Scientist: The target is a DUF4406 domain-containing protein from Bacteroidia: MIIYLSGITPDTDLKEIDRLKSHIMELGYTIFNPEDKSFNQLSWAENLQNRLGFLSSSNAIYMLPNWRDSIMARIELTAAMSDKIPACFSLEDINKLITTLDG

The starting nanobody, numbered sequentially along its chain, is: QVQLQESGGGLVQAGGSLRLSCAASGSISDDYDMGWYRQAPGKLRELVAAIFMGTHKVYADSVKGRFTISRDNAKNTVYLQMNSLKAEDTAVYYCNAVDFGEGYFKSYWGQGTQVTVSS

Modelled complex:
């Protein structure tokens, strides 16, 4: 299972990201951070297209708390809904999703 | 419930212009985004232009400098002015509105309007 991380902003708490990654890895699943795949020479629109490609291969999207302030996150959530990719807004949503898939 | 009414598509020769309109009716919050996507046969739907958080405009690279998005807030209507049209702009154009109101998130799509650019 790949969980796509959405809503990274300059104000994002990196310790919260690390806790999220640790939780998901303990369950044996993968978290995907699209910022690890951004390319500096590409335009914003080209990077968006690449990110949507990675999202389409993911099993869930996790929306970080500041996602409403991120144009990229708003587009990613819209795409996830169109592709029927489950959206999670908290660790509890992740636990429910993972528990449902393991059951 | 939100309904989207698209208009302004059609057949146009290369180098020509079209203006698309999309009016939103029904209950929509103050926190919504509107824009245009397009889909050509055999291709994935792609973002063309949108207005986010009331004022922030984004465009696909392929349309920058040729297309202009604008919004009439009093009418809840978004417009796409398409100039210098090319054959590769041929697609069905879909209006999208995404309501980010408190307590919910909902995406609405128009039925699409065909734009055909002939040589």

All structures here, and all verdicts on whether binding rises, falls or holds, are computed rather than measured.

What does D33S+M53Y do to the nanobody?

Colleague: Predicted affinity decreases. In the starting design, Asp33 in CDR1 forms a salt bridge with the target's Arg74, while Met53 in CDR2 rests against the target's Asp69, Ile71 and Arg74. The variant has no reliable docked structure. Losing the charge pair or adding a bulky ring could each be responsible, and neither substitution is kept.

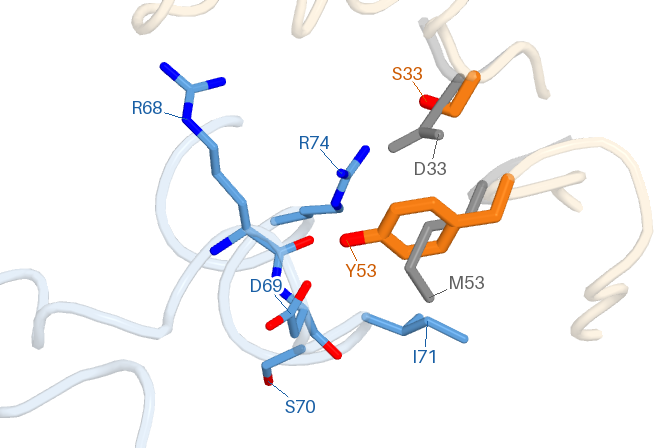
D33S+M53Y overlaid on the starting pose near the target's Asp69, Ile71 and Arg74, with old side chains gray, new ones orange and target residues blue. Dashes in these pictures mark polar contacts in a single prediction; the text counts only contacts that most of the models share.

Scientist: How about F52I+S107V?

Colleague: This design is predicted to bind far better and becomes the best so far. In CDR2, Phe52 lies against the target's Ile71 and Ile75, whereas Ile52 meets Ile71 and Arg74. In CDR3, Ser107 only grazes the target's Thr78 and Met81, but Val107 packs against both. The binder's Asp31 also gains a salt bridge to the target's Arg68. Branched hydrophobic side chains seem to suit this helical surface, though the credit belongs to the pair.

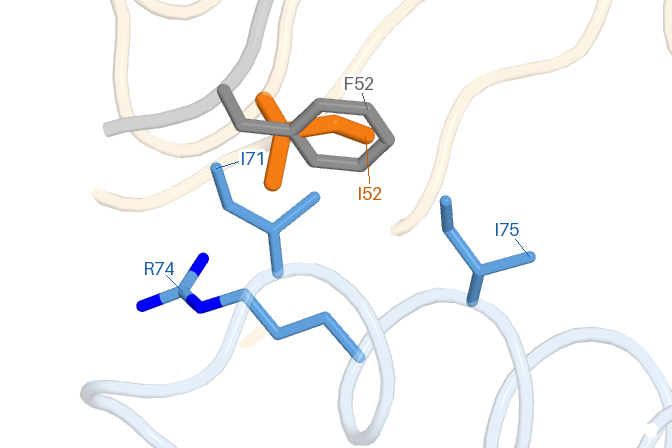
F52I beside the target's Ile71, Arg74 and Ile75.

Scientist: And adding F105H?

Colleague: Predicted affinity increases, so it is carried forward. Phe105 in CDR3 contacts the target's Met81 and Phe89. Histidine keeps both, adds Trp67 and hydrogen-bonds to Arg68, probably because its ring offers polar nitrogens as well as a flat face. Elsewhere, the binder's Phe100 reaches the target's Leu77, and the binder's Glu102 forms a salt bridge with Arg68.

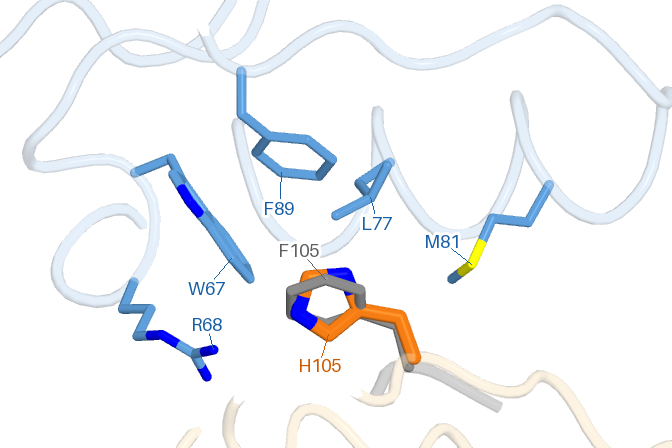
F105H among the target's Trp67, Arg68, Leu77, Met81 and Phe89.

Scientist: What happens with Y59H?

Colleague: Predicted affinity is essentially unchanged, and Tyr59 stays. Either ring at this CDR2 position merely brushes the target's Ala45, so there seems little to gain or lose. The binder's Glu102 loses its salt bridge at no evident cost.

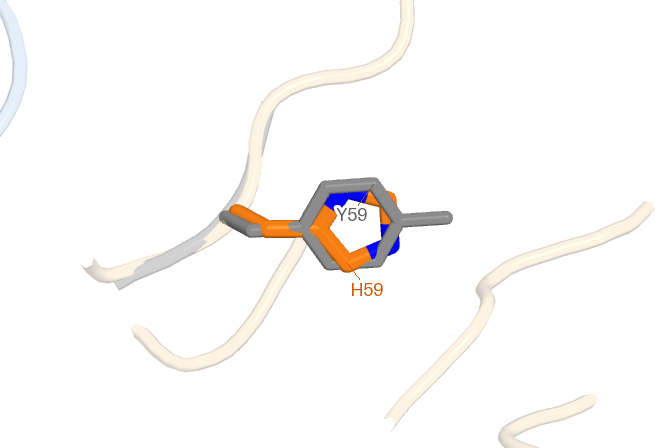
The binder's Y59H substitution, with no target residue close enough to be drawn.

Scientist: What about F100A?

Colleague: It is expected to hurt, so Phe100 is retained. This CDR3 ring lies against the target's Trp67, Arg74, Leu77 and Met81. Alanine preserves the backbone hydrogen bond to Arg68, but its methyl group reaches only Trp67. The salt bridges from the binder's Asp31 and Glu102 also disappear. The likeliest cause is the loss of a large hydrophobic surface that ties several target residues together.

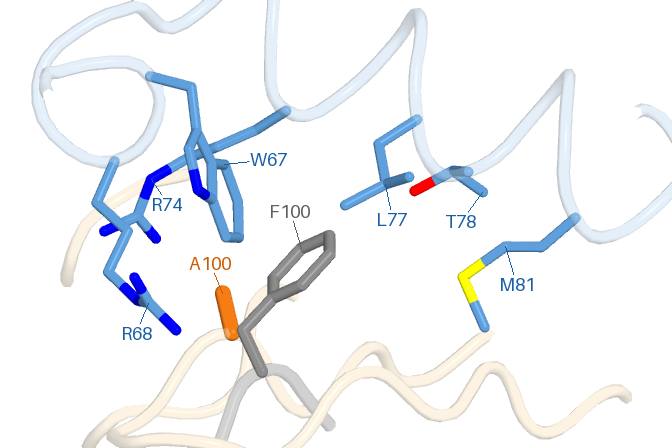
F100A facing the target's Trp67, Arg68, Arg74, Leu77 and Met81.

Scientist: And D31E+F100Y?

Colleague: The design is predicted to bind worse than the best so far and is set aside. Asp31 in CDR1 pairs with the target's Arg68 and Arg74, but the longer glutamate pairs only with Arg74. Tyr100 keeps Trp67 and Arg74 while giving up Leu77, Met81 and the backbone hydrogen bond to Arg68.

The binder's Ile52 and His105 gain some packing, but its His105 and Trp109 lose hydrogen bonds to the target's Arg68 and Ser82, respectively, and Glu102 loses its bridge. Tyrosine's hydroxyl may fit this hydrophobic patch poorly, though Glu31 could share the blame.

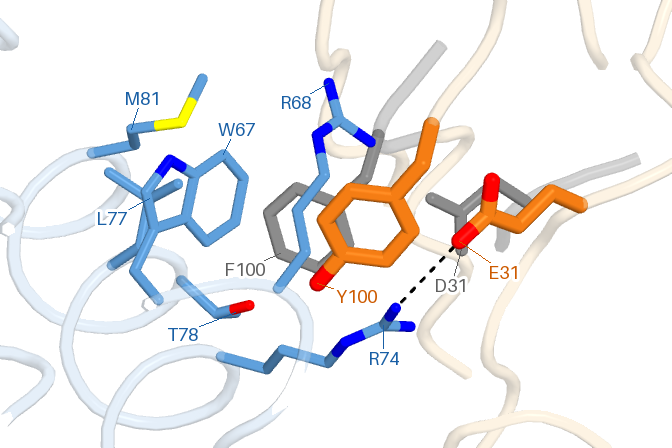
D31E+F100Y near the target's Trp67, Arg68, Arg74, Leu77 and Met81.

Scientist: How does G54E+Y104T fare?

Colleague: Predicted binding holds about level, and the pair is not adopted. Neither position 54 in CDR2 nor 104 in CDR3 touches the target consistently, before or after, which may explain the tolerance. The binder's His105 does slip off the target's Met81.

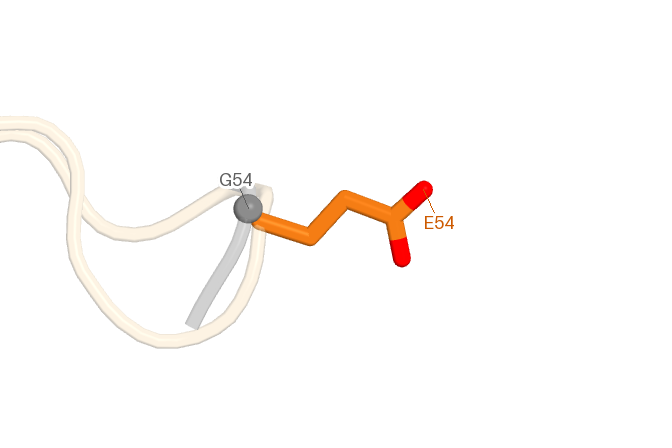
The binder's G54E substitution, with no target residue close enough to be drawn.

Scientist: What about M53G+G54E?

Colleague: It is predicted to bind about as well as the best design so far, which stands. Without its side chain, position 53 gives up packing on the target's Asp69, Ile71 and Arg74, leaving just a glancing contact with Arg74. Glu54 finds no lasting partner. The binder's Ile52 picks up the target's Ile75, while its Glu102 bridge goes. Met53 apparently contributes less than its contacts suggest, or the neighbouring packing compensates.

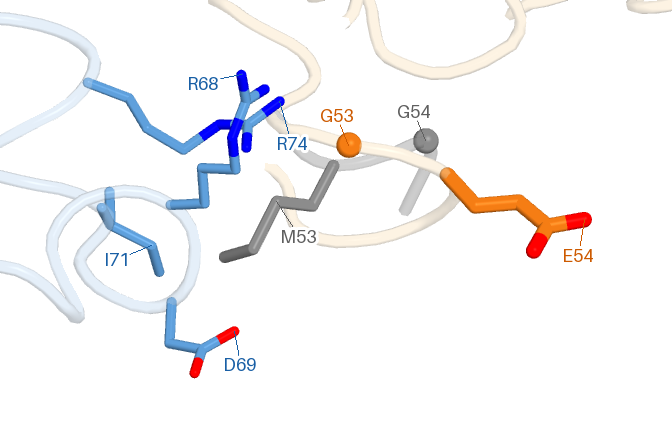
M53G+G54E near the target's Arg68, Asp69, Ile71 and Arg74.

Scientist: And H56N?

Colleague: It is expected to make little difference and is not taken up. In CDR2, asparagine lies against the target's Ile71 just as histidine does, so this contact seems not to need a ring. Again the binder's Ile52 gains the target's Ile75, and Glu102 loses its bridge.

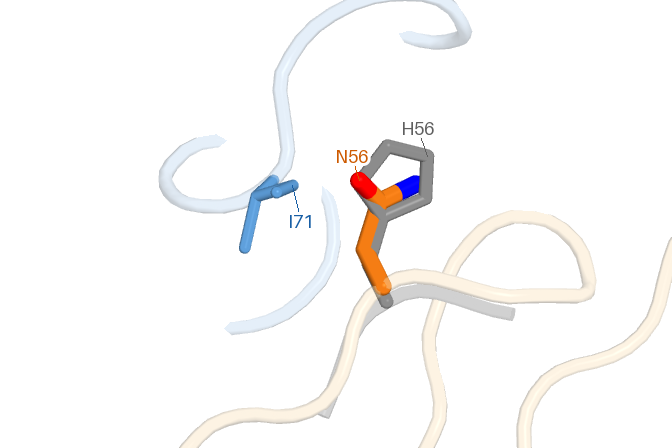
H56N next to the target's Ile71.

Scientist: What does V107W do?

Colleague: Predicted affinity decreases sharply, so Val107 stays. Valine nestles against the target's Thr78 and Met81, while tryptophan holds only Met81. The binder's Val98 also loses Thr78, and its Asp31 loses both salt bridges. The large indole probably cannot fit where valine does and pushes neighbouring parts of the binder off the helix.

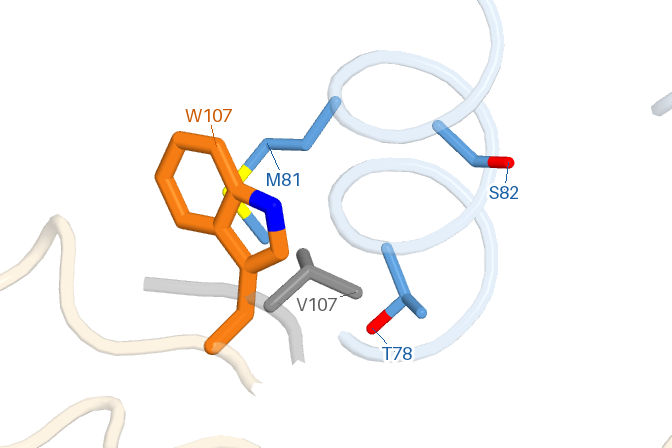
V107W beside the target's Thr78, Met81 and Ser82.

Scientist: How about D33W+Y59K?

Colleague: This design is predicted to bind far worse and is dropped. It has no dependable pose from which to read new contacts. Tryptophan cannot replace Asp33's charge pairing with the target's Arg74, whereas Tyr59 only skims the target's Ala45 and tolerates histidine. That makes position 33 the likelier cause, although lysine at 59 is not tested alone.

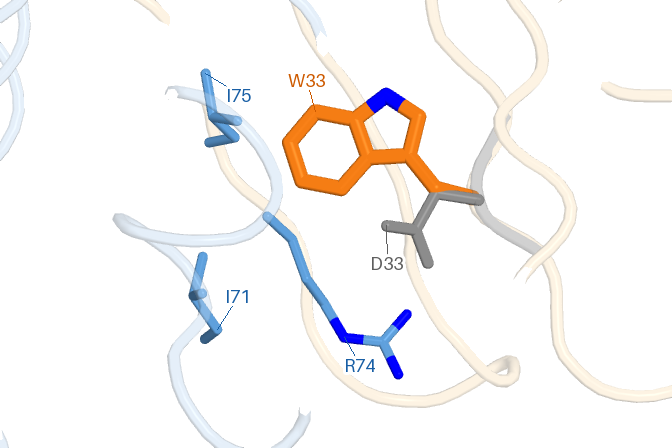
D33W overlaid on the earlier design's pose, near the target's Ile71, Arg74 and Ile75.

Scientist: And T55G+H56N?

Colleague: Predicted affinity stays much the same, and neither substitution is kept. Position 55 in CDR2 has no persistent target contact as threonine or glycine, and Asn56 maintains the contact with the target's Ile71. The binder's Met53 comes away from the target's Asp69 and Arg74, another hint that those contacts are dispensable.

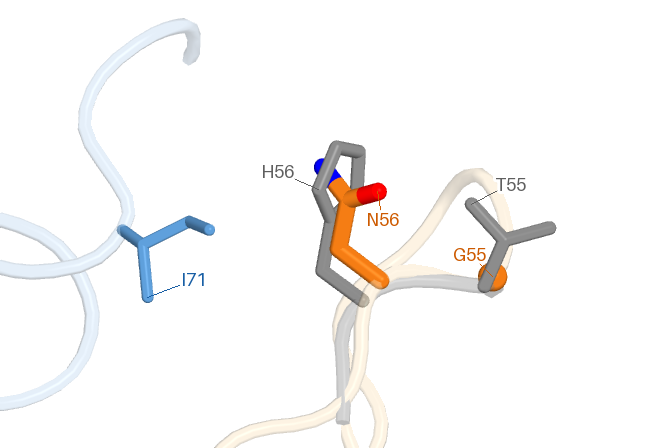
T55G+H56N near the target's Ile71.

Scientist: What if the pair is G54E+H56N?

Colleague: It is expected to be neutral, leaving the best design so far in place. Like glycine, Glu54 does not engage the target steadily, and Asn56 takes over histidine's packing on the target's Ile71. The new negative charge seems to have nothing to pair with.

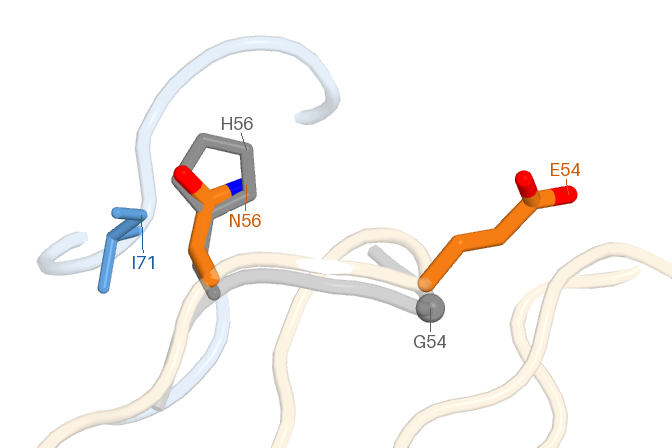
G54E+H56N near the target's Ile71.

Scientist: What about M53I?

Colleague: The prediction is for similar binding, so methionine remains. The shorter, branched isoleucine keeps the target's Asp69 and Arg74 but loses Ile71, while the binder's Ile52 gains the target's Ile75. Together with the glycine result, this suggests that position 53 has no strict need for methionine.

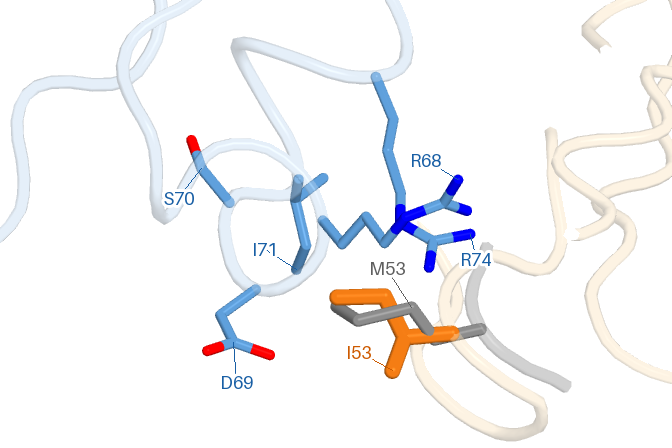
M53I beside the target's Asp69, Ile71 and Arg74.

Scientist: And D30E+M34V?

Colleague: The pair is expected to help, giving a new best design so far. Neither CDR1 position contacts the target steadily, before or after. The binder's Ile52 gains the target's Ile75, but that also happens in neutral designs, and the binder's Asp31 and Glu102 lose their salt bridges. The contacts therefore don't explain the gain. An effect on the shape of CDR1 is possible, but that is a guess.

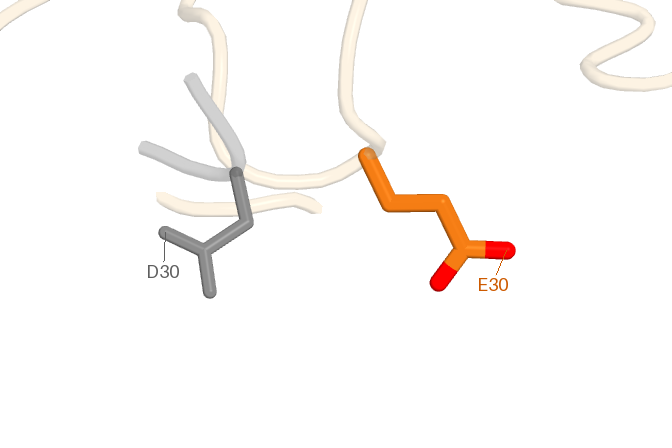
D30E with the previous binder overlaid on the new pose, and no target residue close enough to be drawn.

Scientist: What does D33T+G101P do?

Colleague: Predicted affinity falls steeply, and both substitutions are discarded. No trustworthy complex emerges. Threonine removes the charge that pairs Asp33 with the target's Arg74. Gly101 in CDR3 only grazes the target's Arg68, but proline could distort the backbone next to the binder's Phe100. Either change might be enough.

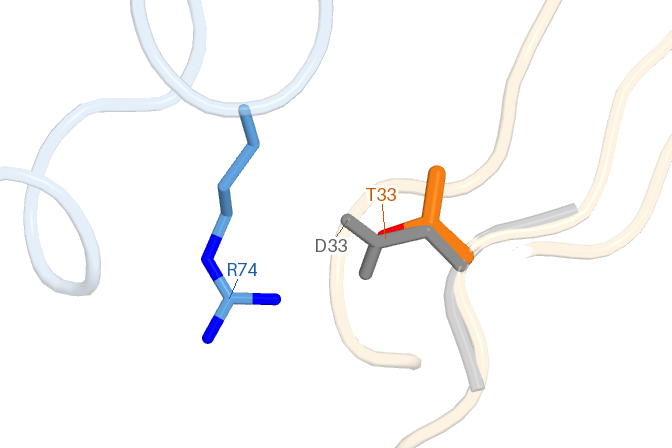
D33T overlaid on the earlier design's pose, beside the target's Arg74.

Scientist: Which design is best overall?

Colleague: The one carrying D30E+M34V+F52I+F105H+S107V. It is predicted to bind far better than the start, with a confidently modelled interface: QVQLQESGGGLVQAGGSLRLSCAASGSISEDYDVGWYRQAPGKLRELVAAIIMGTHKVYADSVKGRFTISRDNAKNTVYLQMNSLKAEDTAVYYCNAVDFGEGYHKVYWGQGTQVTVSS

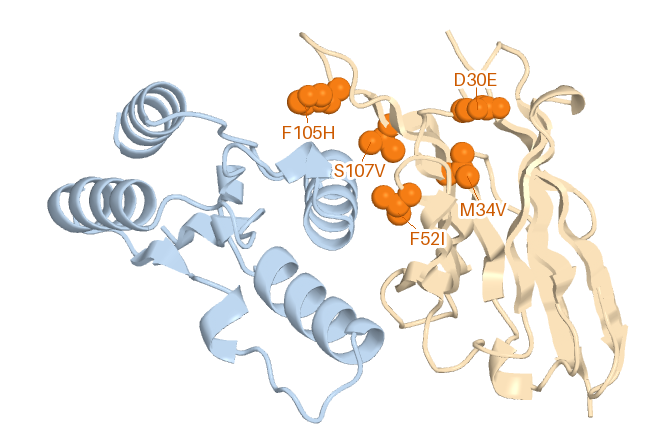
The whole final complex, with the target pale blue, the binder pale orange and side chains that differ from the start as orange spheres.

Scientist: So what does this target want from a binder?

Colleague: The predictions favor close hydrophobic packing along the target's helix from Ile71 to Met81, supported by a few polar contacts. In CDR3, they favor phenylalanine at 100 to span the target's Trp67, Arg74, Leu77 and Met81, histidine at 105 to combine packing with a hydrogen bond to Arg68, and compact valine at 107 against Thr78 and Met81. Isoleucine at 52, which arrives together with that valine, covers the target's Ile71, Arg74 and Ile75.

They also favor keeping the binder's Asp33 opposite the target's Arg74. Every design replacing it loses a reliable pose, although each carries a second substitution. The binder's Leu47, Val58, Asp61, Val98 and Trp109 add contacts but are never varied.

The salt bridges from the binder's Asp31 and Glu102 look dispensable, and positions 53 to 56, 59 and 104 accept several changes without predicted gain. The things to avoid are shrinking Phe100, crowding position 107 and, more tentatively, adding a hydroxyl at 100 or removing the negative charge at 33.